Engineer: The target is peptidase M23 from an unclassified Streptomyces, possibly a single domain of it: MNRLMRHSVTALAAAAFAVGGLAGTAQAAPAAPSGGDPTLTDVYIWATGVNLRQHPTRNSNVLAVRSTYWLDAVCQKRGEYVHDPAVGGNSWWTAVQEFSGSDIAWVNNLYLRGGEKIAGVPDC

The starting binder is a nanobody: QLQLVESGGGLVQAGGSLRLSCTASGSTILEGWFRQGPGKEREFVAYIVVGSGITYYADSVKGRFTISRDNAKNTLYLQMNSLKSEDTAVYYCAALRDGTYTSFVWGKGTRVTVSS

Folding the sequences together gives this model.
């Protein structure tokens, strides 16, 4: 239920889909912010309550929780395979710049727009 | 344990140049420079992705600073040109280890002072 509504908010799905006339029920994901470092690849958390972790594994501290949120991505690598019954599974994790460069956090690609491995984010 | 050792800081006149070095004692996948000016929070300066060589820069240093590495020496560099008083800070090397558990490891920092 909640997953369907959140999926309809994504900018890519809404943009391609809004040509089909769904503007009244779906929100496009907001455009990538113009702030931050313009040379880093922007990635989008499409889900709610997504943990940003210290390491690319759920066996690590949660540094932040973000919902429907743009982040600056640095690189991606394989880490712990994560399975979410509502969404599927993914072993790729993306290193994101959490705050004004104070540390790197890891997000499982399952919760990022762009499929299993995100185009435009280099391998670590 | 991964250890990072910075060097090359010092006093330099505005408009001058300085090169910082950081030697890593182990394998890394991402390396970077950060800085903390007087009374300020630590801020991002530059990254290099070790495998691909792709680089990123903060807007405030773009065109003036160049991040690079010597893979044979496992050494990271920051070439700082056209230095301004605003560049006065302690500069820190940071790196992510190669491995299953990886988060930033930080150097102890090297001080850069840019005088008018």

Where does it sit?

Analyst: Against target strand residues including V74, K77, I104 and W106, and loops including H55 to N59. Numbering is sequential along each chain, without an antibody scheme. Every structure and binding effect here is predicted by computer rather than measured. Each variant is compared with the best design so far, the parent sequence.

Engineer: Binder T100 only grazes target H55 and P56. Is T100L a mutation I'd regret ordering?

Analyst: No, it improves predicted binding and enters the parent sequence. Leucine rests against target T57, G79 and E80, probably reaching surface that threonine is too short to cover.

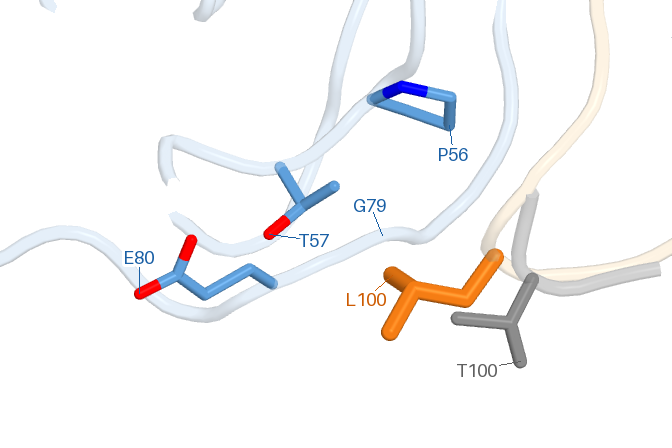
T100L beside target P56, T57, G79 and E80, with the old side chain gray, the new one orange and target residues blue. Only one of the repeated predictions is pictured each time, with dashes for its possible hydrogen bonds; the text counts only contacts that most of the models share.

Engineer: Binder S103 brushes target Q54 and H55. Is S103R affinity-enhancing, affinity-reducing or affinity-neutral?

Analyst: Strongly affinity-reducing, by prediction. No reliable bound arrangement emerges. A long, charged arginine may not fit beside this target loop.

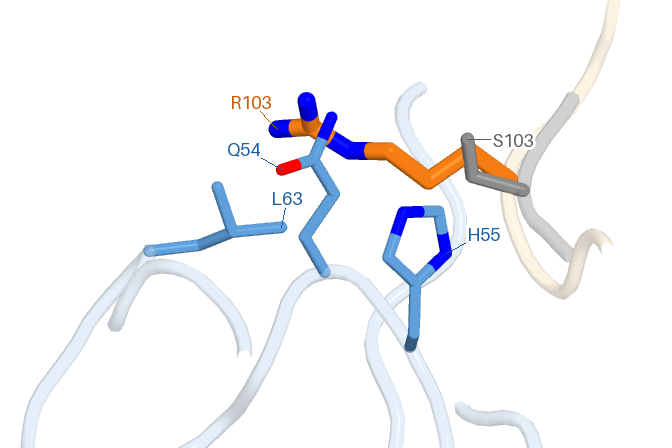
S103R laid onto the parent's pose, near target Q54, H55 and L63.

Engineer: Binder Y101 lies against target H55 and T57 and hydrogen-bonds to N59. Tell me whether Y101W, together with S103Y beside target Q54, affects binding.

Analyst: It seems to: predicted binding weakens greatly, and the binder's placement becomes uncertain. Both mutations add bulk near one loop, so crowding is plausible, but neither can be blamed alone.

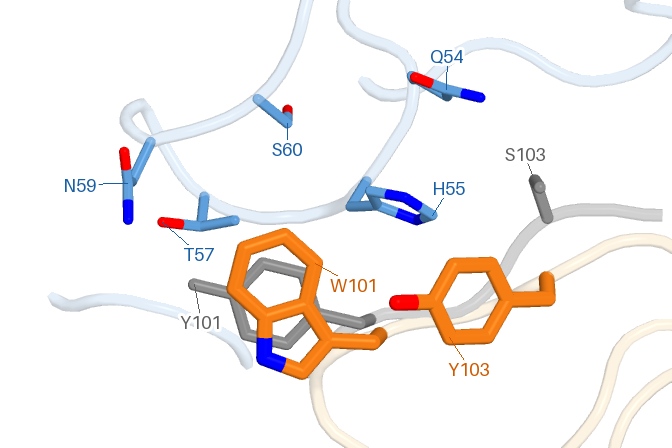
Y101W and S103Y with target Q54, H55, T57 and N59.

Engineer: Binder E31 has no stable target contact, while L100 meets target T57, G79 and E80. True or false: E31M with L100T changes binding very little.

Analyst: False; modelled binding deteriorates. M31 finds no steady partner either, T100 just grazes target P56, and binder Y101 loses its hydrogen bond. The earlier comparison at position 100 suggests that losing leucine contributes; E31M's own effect is unknown.

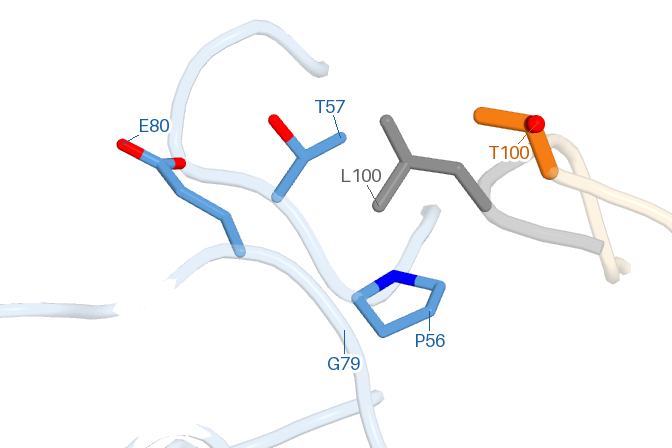
L100T with target P56, T57, G79 and E80.

Engineer: Y101T replaces the binder ring touching target H55, T57 and N59. Is binding increased, decreased or unchanged?

Analyst: Sharply decreased in the prediction, with no dependable pose. Threonine keeps a hydroxyl but probably cannot supply the ring's reach or broad packing surface.

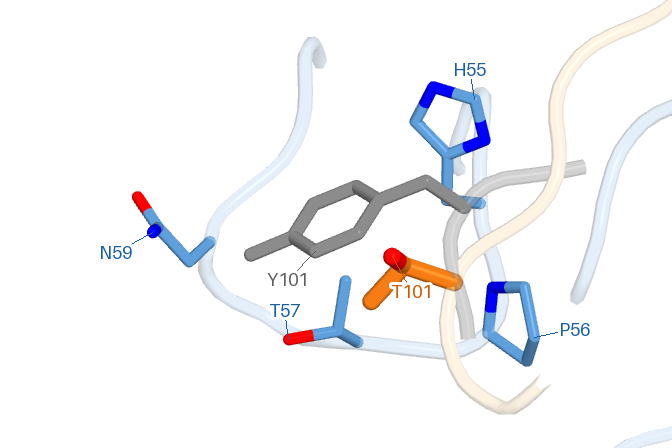
Y101T with target H55, P56, T57 and N59.

Engineer: Binder F104 leans on target I104. Would I regret ordering F104L?

Analyst: No, predicted binding improves greatly, so it joins T100L in the parent sequence. Leucine still meets target I104, and binder Y47 gains contact there too. A smaller hydrophobic side chain may let its neighbours settle closer.

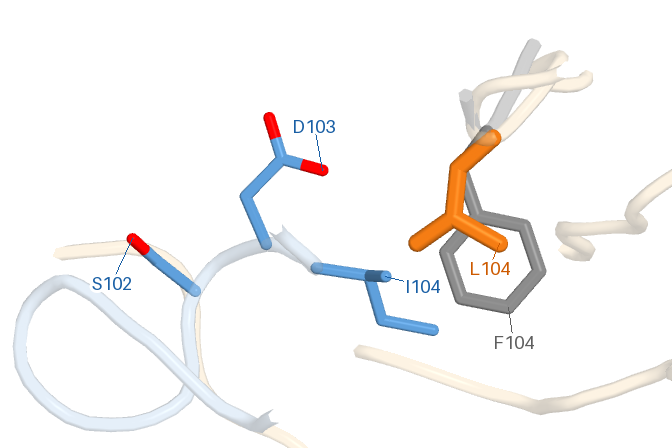
F104L with target S102, D103 and I104.

Engineer: Binder L100 covers target T57, G79 and E80. Categorise L100I: does it enhance affinity, reduce it or neither?

Analyst: It greatly reduces computed affinity. Isoleucine only skims target H55, P56 and K77, and binder D98 loses its salt bridge to target K77. Like threonine, isoleucine branches next to the backbone, which seems to be a poor shape here.

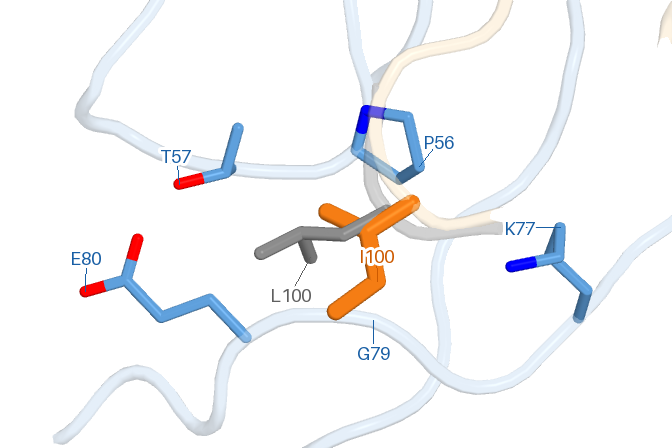
L100I with target P56, T57, K77, G79 and E80.

Engineer: Binder Y101 contacts target H55 and T57, with a hydrogen bond to N59. Does Y101F affect binding?

Analyst: Apparently so: it is predicted to be far weaker. The ring keeps its packing, but the hydrogen bond disappears, as does the salt bridge from binder D98. The hydroxyl may help position this binder loop.

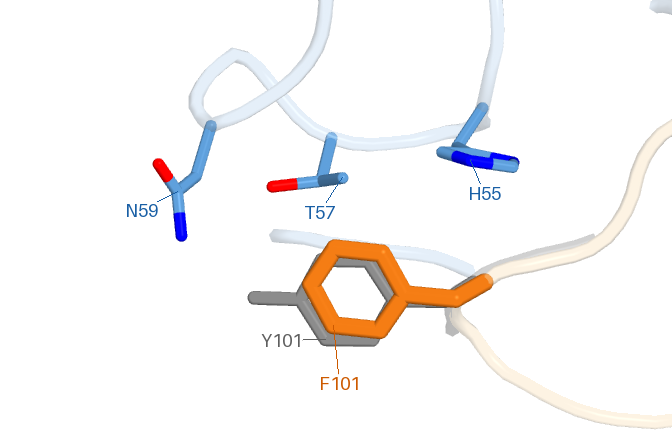
Y101F with target H55, T57 and N59.

Engineer: Binder T102 makes backbone hydrogen bonds to target H55 and W106 and nestles against target P56 and W106. True or false: T102Q makes little difference.

Analyst: False; expected binding deteriorates badly, and no trustworthy pose remains. Glutamine may be too long for a spot where the backbone approaches so closely.

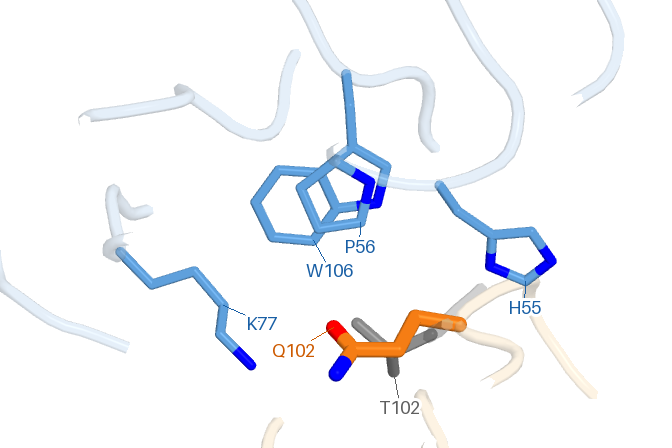
T102Q with target H55, P56, K77 and W106.

Engineer: Binder G99 hydrogen-bonds through its backbone to target K77. Classify binding after G99D as increased, decreased or unchanged.

Analyst: Heavily decreased, in the model. Aspartate might look like a partner for lysine, but the complex cannot be placed with confidence. A second negative charge beside binder D98, or the added bulk, could disturb the loop.

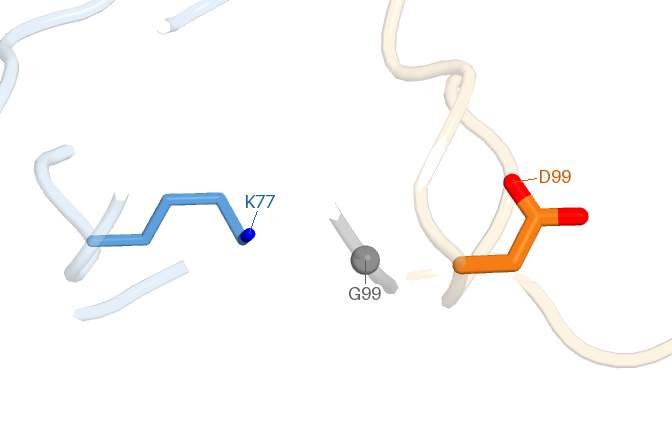
G99D with target K77.

Engineer: Binder S103 currently rests on target Q54. Is S103Q an order I'd regret?

Analyst: Probably; predicted binding gets much worse. Yet glutamine packs against target Q54 and H55 and forms hydrogen bonds with both. These added contacts don't explain the loss.

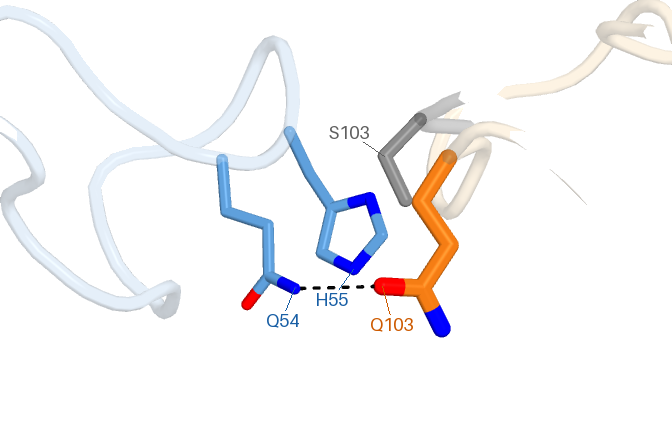
S103Q with target Q54 and H55.

Engineer: Binder Y56 touches target T39, L40 and P122 and hydrogen-bonds to V74's backbone, while binder G99 bonds to target K77. How would you categorise Y56F with G99S?

Analyst: Affinity-enhancing, by prediction, and both enter the parent sequence. F56 keeps the packing without the hydrogen bond, and S99 keeps the backbone bond. Binder F44 and Y47 gain contact with target L40, though some packing elsewhere is lost. A snugger hydrophobic patch may help, but neither mutation can be credited separately.

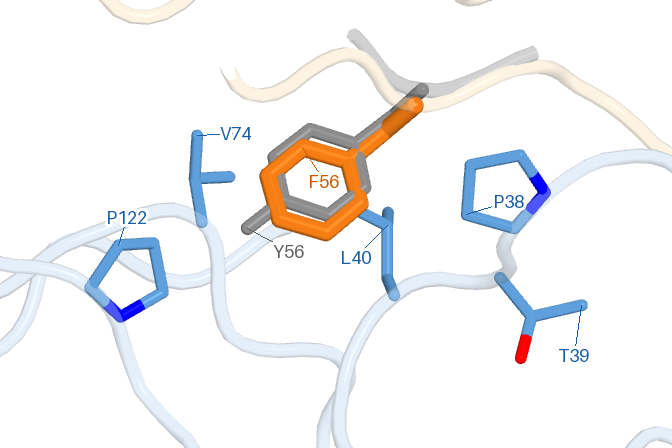
Y56F with target T39, L40, V74 and P122.

Engineer: Binder S103 now lightly touches target Q54 and H55. Tell me whether S103D affects binding.

Analyst: It seems to: modelled binding weakens a great deal. Aspartate hydrogen-bonds to target H55, but the pose shifts and binder F44 leaves target L40 and Q97. Accommodating it may cost better packing elsewhere.

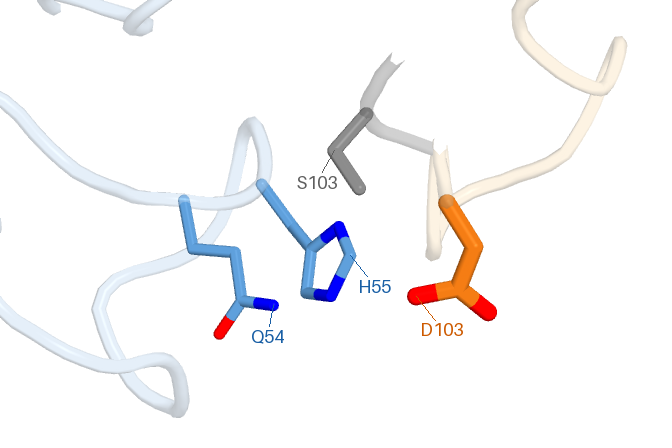
S103D with target Q54 and H55.

Engineer: Binder T102 still engages target H55, P56 and W106. True or false: T102V hardly changes binding.

Analyst: False; predicted binding falls steeply, with no convincing placement. Valine is nearly threonine's shape, with a methyl replacing the hydroxyl, so that polar group probably matters.

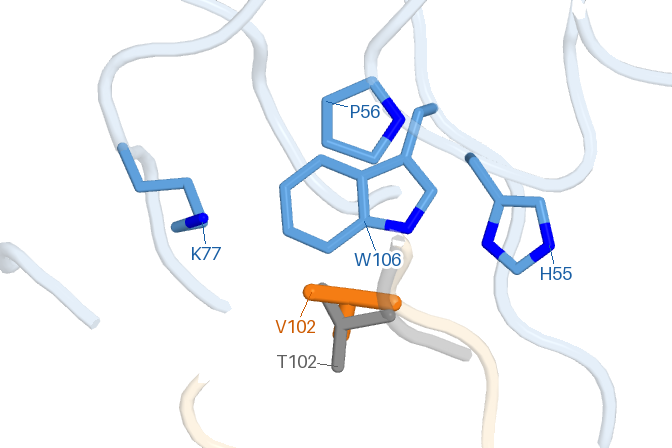
T102V with target H55, P56, K77 and W106.

Engineer: Starting from those same contacts, how would you classify binding with T102S?

Analyst: Greatly decreased, as computed. Serine retains the backbone bonds and contact with target W106 but loses P56, while binder L100 and Y101 lose target T57. Threonine's methyl probably helps seat the whole loop.

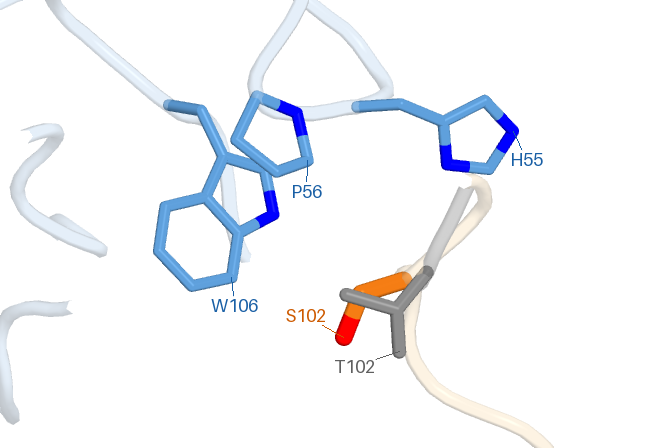
T102S with target H55, P56 and W106.

Engineer: Binder L100 now lies on target T57 and G79. Would I regret ordering L100M?

Analyst: Not really; predicted binding is about the same. Methionine reaches both residues, plausibly because it too is hydrophobic and unbranched near the backbone. The parent sequence keeps leucine.

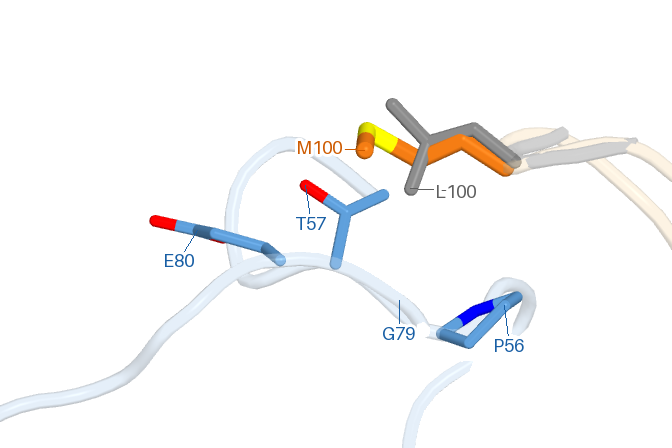
L100M with target P56, T57, G79 and E80.

Engineer: In this parent sequence, binder Y101 touches target H55 and T57 without the N59 bond. Categorise Y101T here.

Analyst: Strongly affinity-reducing again, by prediction. Threonine scarcely reaches target H55, and binder D98 and S99 lose their bonds to target K77. The ring appears to support the loop even without that hydrogen bond.

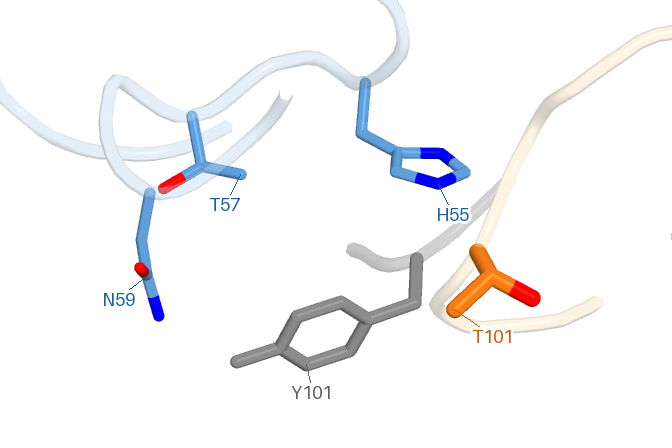
Y101T with target H55, T57 and N59.

Engineer: L100D replaces the binder leucine on target T57 and G79. Does that affect binding?

Analyst: It appears to: computed binding is far weaker, with no reliable pose. Aspartate is short and charged, and is probably costly to pull out of water onto this patch.

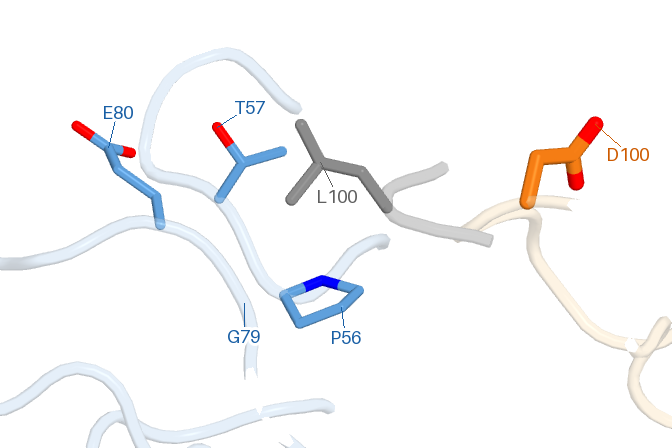
L100D laid onto the parent's pose, near target P56, T57, G79 and E80.

Engineer: Which design comes out best overall?

Analyst: The one carrying Y56F, G99S, T100L and F104L. Its interface is confidently modelled, and it is predicted to bind far better than the start: QLQLVESGGGLVQAGGSLRLSCTASGSTILEGWFRQGPGKEREFVAYIVVGSGITFYADSVKGRFTISRDNAKNTLYLQMNSLKSEDTAVYYCAALRDSLYTSLVWGKGTRVTVSS

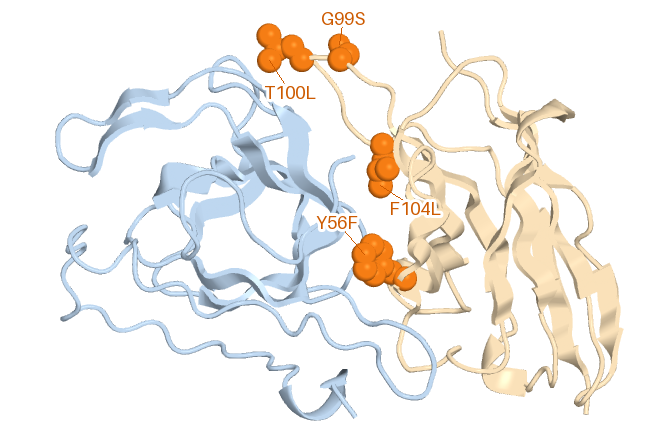
The final complex, with the target pale blue, the binder pale orange and the side chains changed by Y56F, G99S, T100L and F104L as orange spheres.

Engineer: So what does this target want from a binder?

Analyst: The predictions favor a closely fitted binder loop from 98 to 104. D98 and the backbone at 99 hold target K77. Along the binder, position 100 prefers leucine or methionine, 101 tyrosine with both ring and hydroxyl, and 102 threonine with both methyl and hydroxyl. Small serine outperforms every replacement tried at 103, and leucine beats phenylalanine at 104.

Outside that loop, binder F44, Y47 and F56 form an aromatic patch around target L40, although F56 is supported only in combination with S99. Binder I29 and V49 add hydrophobic contact with target C124.

The predictions argue against aspartate at binder 99, 100 or 103, branching next to the backbone at 100, and larger side chains at 103. They also favor preserving the loop's fit over collecting extra hydrogen bonds, since even conservative mutations there can sharply lower predicted binding.